Target, a YkgJ family cysteine cluster protein from Spirochaetaceae: MNTDKIIALYRELLTEVSGEADRLNKLYDEYMVCRKGCADCCTDLSVLPLEWYALNQARENEAPVHIPEKNDPGRCSMLVNDSCLLYPFRPLICRTHGLPLLYMIEEYNLEGQRSNQDEPEWQISWCDLNFTEVTEETMEDLFDPEDVLNMEEWNTRLKSLNQDFLECEEGKPFIGQKRIPIAKIFA

Starting minibinder: MRELVGDGYVLYFVRSPDGEPFVVRVPEGVNLRTQRVRSRRPNVTVTVLGVTDDPAEAERILEAVRAQ

Every structure and binding outcome here comes from prediction, and none from measurement.

What happens when the binder's second strand takes Arg25Lys and Val26Asp? The design ranks far lower and cannot be placed reliably on the target. In the parent, Arg25 pairs backbones and forms a salt bridge with target Glu106, while Val26 rests against target Tyr103. A shorter cation or a charge beside that ring could be responsible.

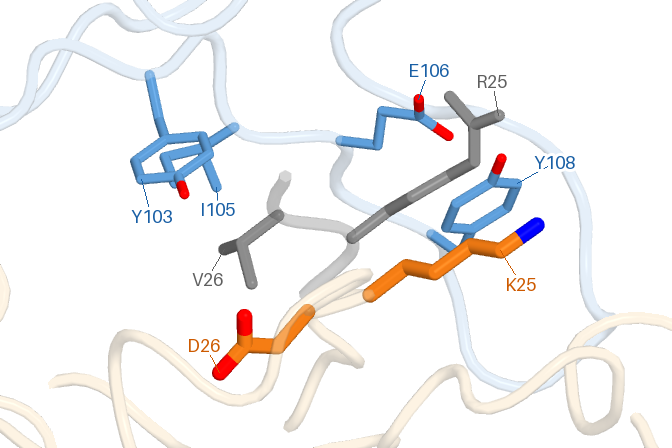
Arg25Lys and Val26Asp near Tyr103, Glu106 and Tyr108, with old side chains gray, new ones orange and target residues blue. Only one of the repeated predictions is pictured each time, with dashes for its possible hydrogen bonds; the text goes by what most predictions agree on, which may be fewer bonds.

How do the loop mutations Glu3Phe and Ser39Thr fare? Predicted affinity decreases. Phe3 reaches target Tyr108 and Gly112, but binder Met1 and Leu4 lose their contacts, and Thr39 only grazes target Gln123, which serine lay against. The new ring may simply displace useful neighbors.

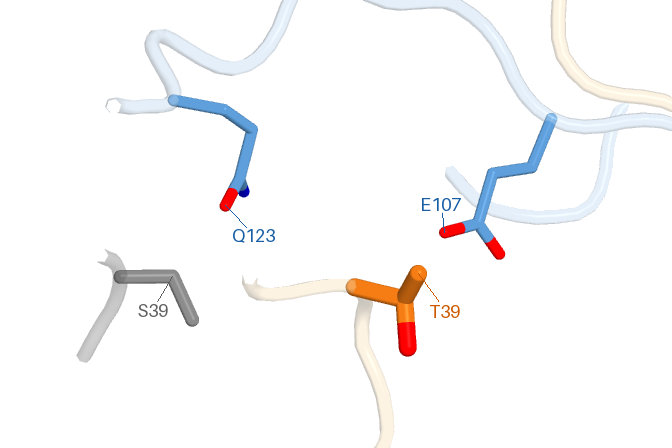
Ser39Thr near target Glu107 and Gln123, with the old binder overlaid on the new pose.

What about Met1Tyr at the N-terminus with Gln35Thr in the third strand? The predicted loss is large, and no dependable complex emerges. Met1 had touched target Leu110, and Gln35 had hydrogen-bonded to target Ser125 and leaned on Trp126. Either mutation could be the cause.

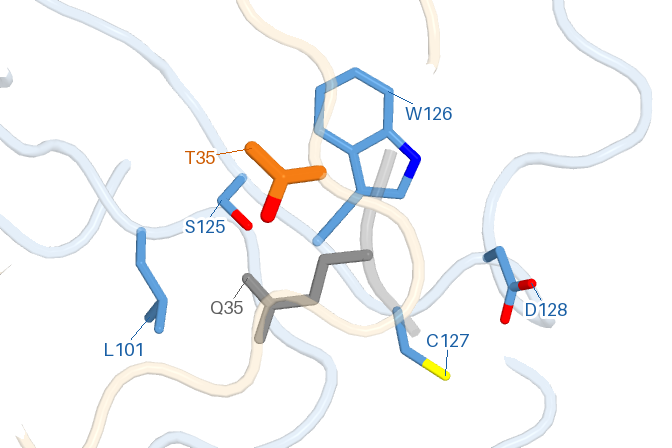
Gln35Thr beside target Ser125, Trp126 and Asp128.

What do Thr34Glu and Pro42Gly do in the loops flanking that strand? They bring a predicted gain, and this design becomes the parent. Glu34 keeps threonine's backbone bond to target Asp128, and neither residue at 42 holds a lasting contact. Binder Gln35 trades its bond to target Ser125 for one to the Trp126 backbone. Glycine's flexibility might help the strand settle, but the contacts give no clear explanation.

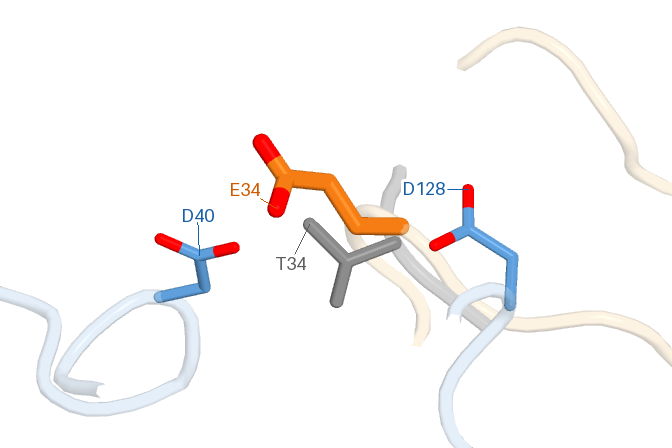
Thr34Glu near target Asp40 and Asp128.

What follows from Gln35Leu alone? The design is predicted to bind much more weakly. Leucine loses glutamine's hydrogen bond and contact with target Trp126, and binder Glu34 and Arg36 lose their backbone bonds to target Asp128 and Trp126. A branched, nonpolar side chain seems to unsettle the strand pairing.

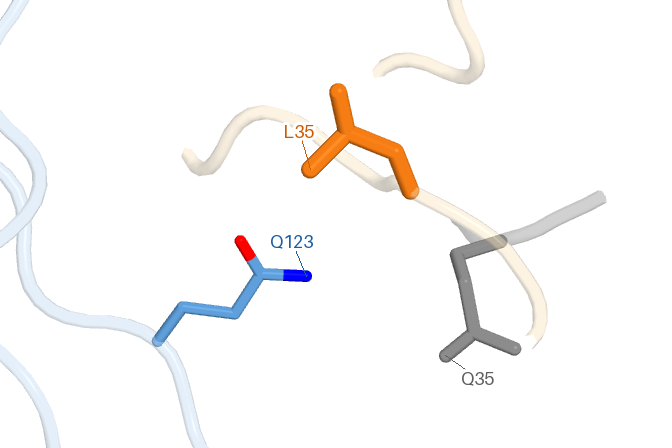
Gln35Leu near target Gln123, with the old binder overlaid on the new pose.

How does Val30Arg, in the loop between these strands, compare? It ranks lower. Valine sits against target Tyr103 and Met151. Arginine keeps Tyr103 and hydrogen-bonds to target Gln123 and Ser125, but gives up Met151, while binder Glu34 and Gln35 lose their bonds to the target backbone. This hydrophobic spot probably suits a compact, nonpolar residue.

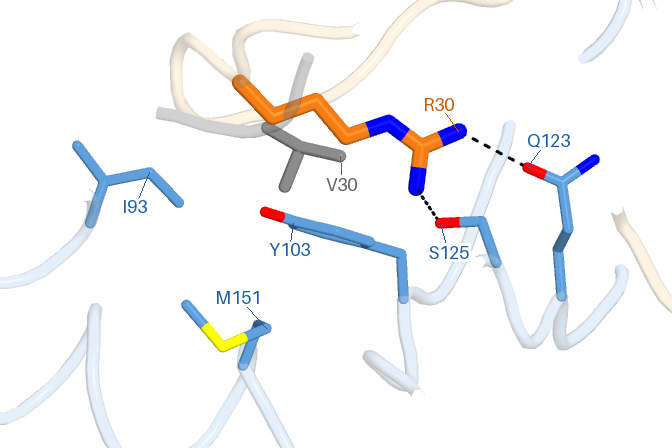
Val30Arg among target Tyr103, Gln123, Ser125 and Met151.

And Gln35Ser? Predicted affinity is essentially unchanged, so the parent stays. Serine only brushes target Ser125, Trp126 and Asp128, yet the neighboring backbone bonds survive. Glutamine's own contacts therefore look dispensable, provided its replacement leaves the pairing undisturbed.

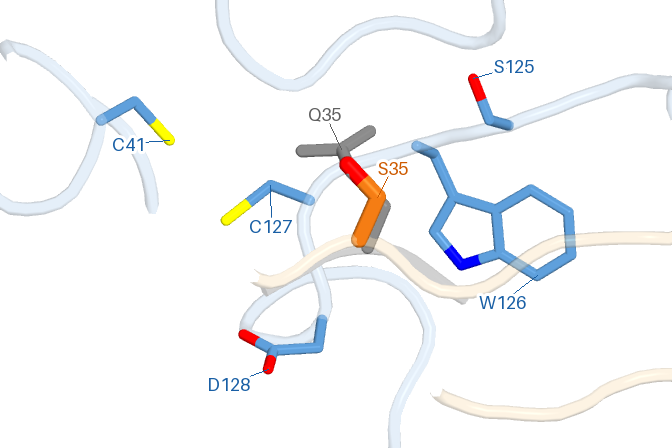
Gln35Ser beside target Ser125, Trp126 and Asp128.

What is the effect of Pro21Ala in the second strand? Predicted affinity increases, and the mutation is carried forward. Alanine makes less contact with target Leu110 than proline did, so contacts do not explain the gain. Removing proline's ring may relax the strand.

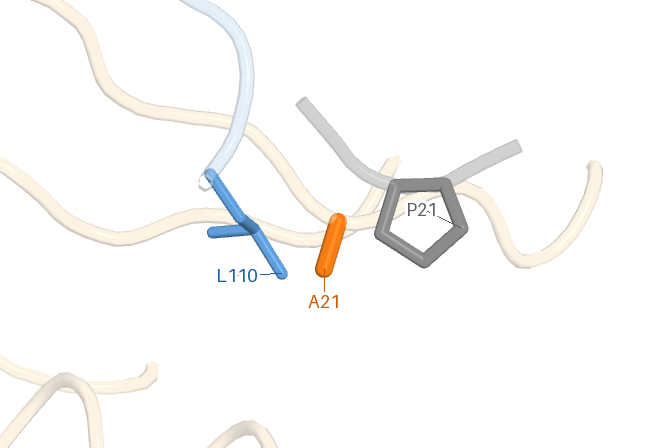
Pro21Ala next to target Leu110.

Where do Phe22Trp in that strand and the loop mutation Gly42His leave the design? It ranks about level with the parent, and neither is kept. Trp22 lies against target Glu107 as phenylalanine did, and both new residues hydrogen-bond to it. Binder Arg40 loses its salt bridge to the same glutamate, so the changes may cancel.

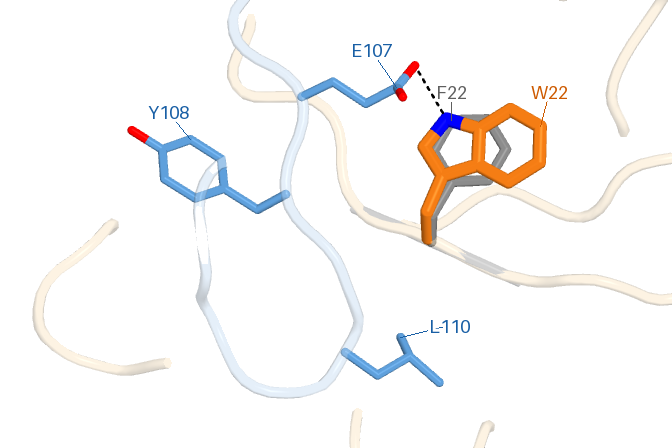
Phe22Trp near target Glu107, Tyr108 and Leu110, with the old binder overlaid on the new pose.

What comes of Arg38Ile in the third strand? The result is a predicted loss. Isoleucine keeps the backbone pairing with target Ile124 and nestles among Trp122, Trp126, Met139 and Phe143, but cannot make arginine's hydrogen bond to the Met139 backbone. Arginine apparently serves better by offering both a nonpolar stem and a polar tip.

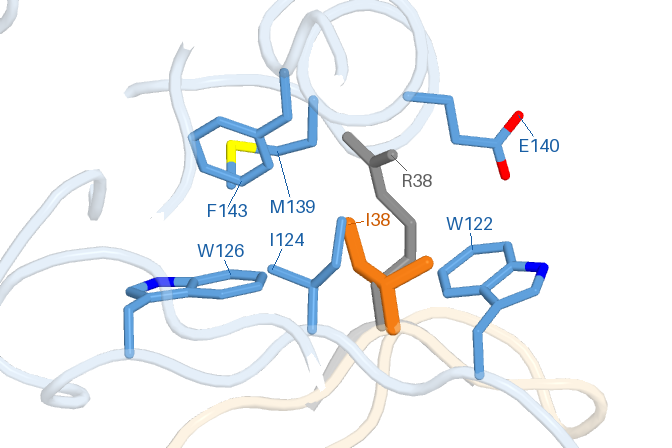
Arg38Ile among target Trp122, Trp126, Met139 and Phe143.

How does Phe22Tyr perform alongside the loop mutation Asn31Asp? The design is predicted to bind more tightly and becomes the parent. Both residues keep their predecessors' contacts, Tyr22 with target Glu107 and Asp31 with target Thr43 and Leu45. Binder Arg33 gains a hydrogen bond to Thr43 and a salt bridge to target Asp44. Asp31 may help orient that arginine, though neither mutation is tested alone.

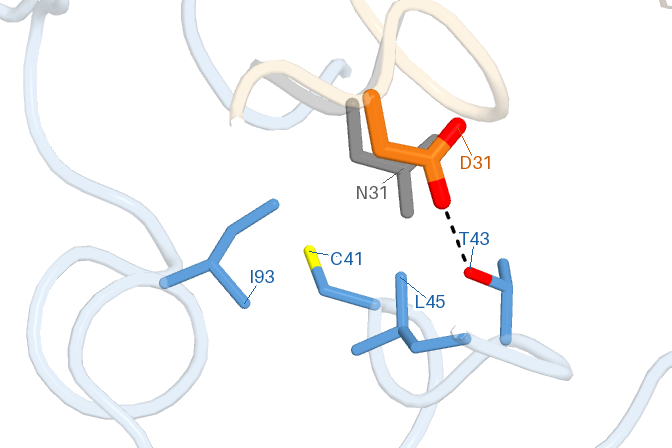
Asn31Asp near target Thr43 and Leu45.

What does Pro55Ala do in the binder's helix? The ranking hardly moves, and proline stays. Neither residue engages the target, which probably explains the indifference.

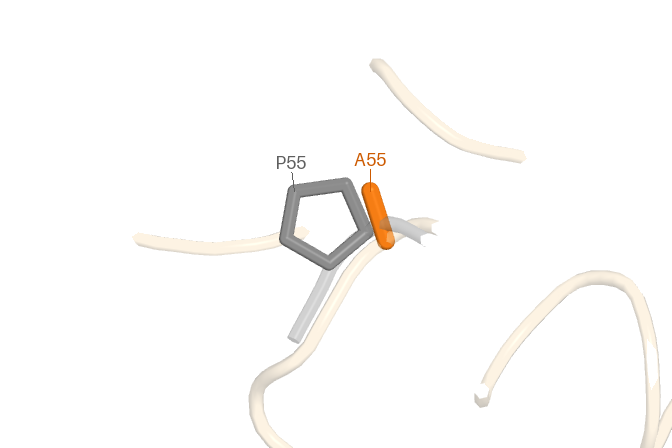
Pro55Ala, with no target residue near enough to draw.

How about Asn43Gln in a binder loop? There is no clear predicted gain or loss, and the parent stands. The longer glutamine settles against target Glu136 and Met139, which asparagine only skims, but that contact appears to add little.

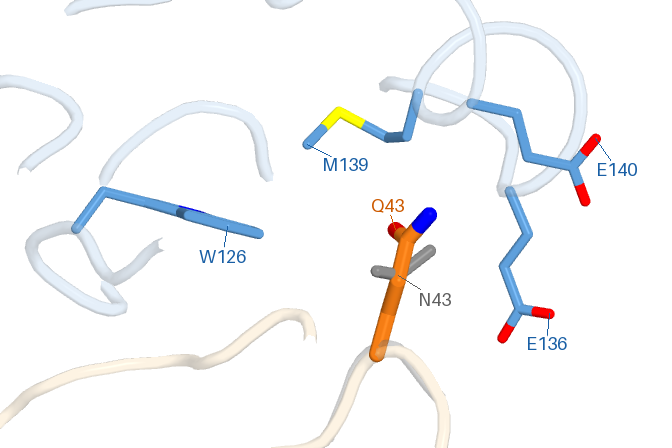
Asn43Gln near target Trp126, Glu136 and Met139.

What happens with Gly29His and Arg41Val, in separate loops? Predicted affinity decreases sharply. His29 touches target Ile93 but lacks glycine's backbone bond to target Asn155, and Val41 loses arginine's salt bridge to target Glu107. The binder repositions, and its residues 24 to 26 lose contacts with target Ile105, Glu106 and Tyr103. Crowding at 29, the missing charge at 41, or both could be to blame.

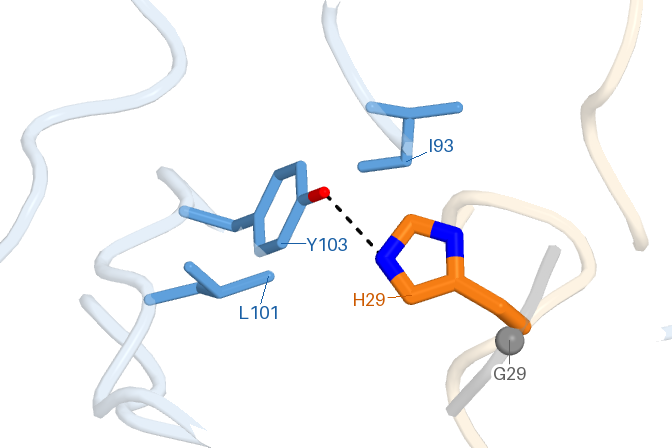
Gly29His near target Ile93 and Tyr103, with the old binder overlaid on the new pose.

How does Leu4Phe near the N-terminus combine with Arg66Leu in the helix? This design ranks lower. Phe4 keeps leucine's contact with target Tyr108 and adds Gly112. Leu66 rests on target Leu110 but forfeits arginine's bond to that residue's backbone and its salt bridge to target Glu111. Those polar losses are a plausible, unisolated cause.

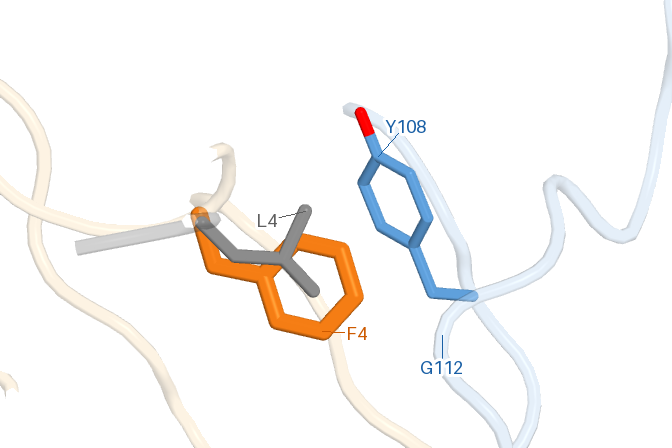
Leu4Phe beside target Tyr108 and Gly112.

What results from Arg41His in a loop and Val65Trp in the helix? Binding is predicted to weaken. His41 turns the salt bridge with target Glu107 into a hydrogen bond, while Trp65 meets target Leu110 just as valine did. Histidine is mostly neutral, so lost charge again fits, though tryptophan's bulk may also matter.

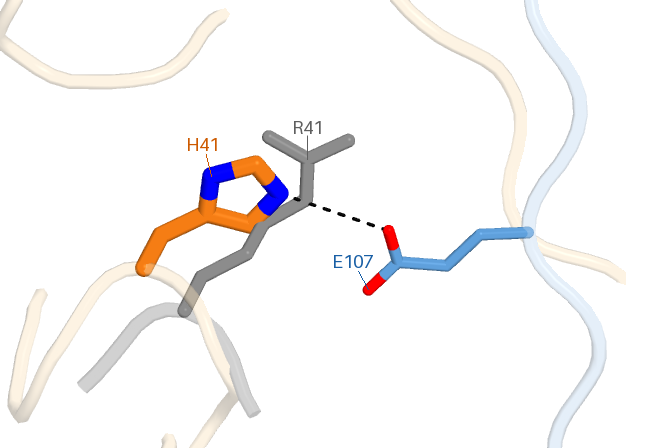
Arg41His beside target Glu107.

What do Val24Leu in the second strand and the loop mutation Asn43Val change? Predicted affinity holds about steady, and neither is adopted. Position 24 swaps contact with target Ile105 for Glu107, and Val43 sits more firmly against target Trp126 and Glu136 than asparagine did. Both sites seem to tolerate modest changes.

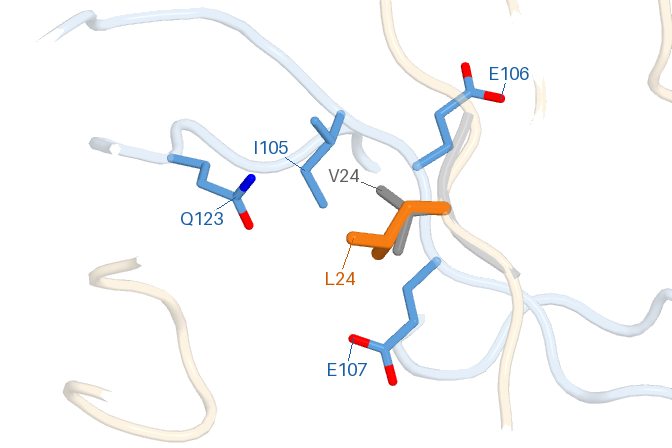
Val24Leu near target Ile105 and Glu107.

The best design carries Pro21Ala, Phe22Tyr, Asn31Asp, Thr34Glu and Pro42Gly. It ranks far higher than the start, and its interface is predicted with confidence.

Final minibinder: MRELVGDGYVLYFVRSPDGEAYVVRVPEGVDLREQRVRSRRGNVTVTVLGVTDDPAEAERILEAVRAQ

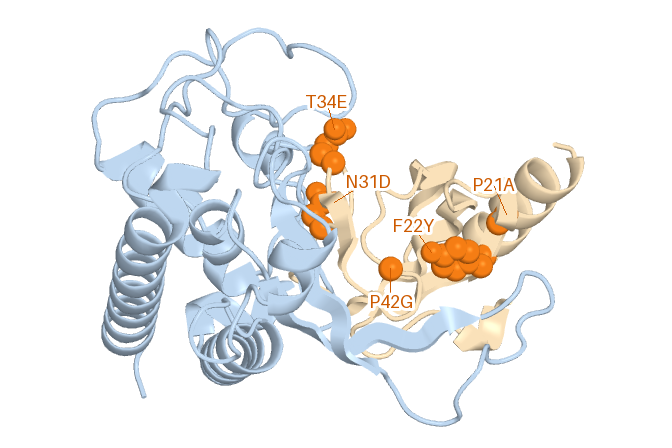
The final complex, with the target pale blue, the binder pale orange and the side chains that differ from the start as orange spheres.

The predictions favor a binder that pairs backbones with the target along two stretches: binder Val23 and Arg25 with target Tyr108 and Glu106, and binder Glu34, Arg36 and Arg38 with target Asp128, Trp126 and Ile124. Within that frame they favor alanine over proline at 21, compact nonpolar residues at 26 and 30 against target Tyr103, and glutamine or serine at 35. Nonpolar residues at 1, 4, 62 and 65 cover target Tyr108 and Leu110.

The target's acidic surface appears to suit arginine at binder positions 25, 33, 41 and 66, facing target Glu106, Asp44, Glu107 and Glu111, although no single mutation isolates these. Arg38 supplies both aromatic contact and hydrogen bonding. The favored design also keeps Gly29 and carries Tyr22 with Asp31, and Glu34 with Gly42, each supported only as a pair. The models argue against leucine at 35, arginine at 30 and isoleucine at 38, and more broadly against adding contacts at the cost of strand pairing or salt bridges.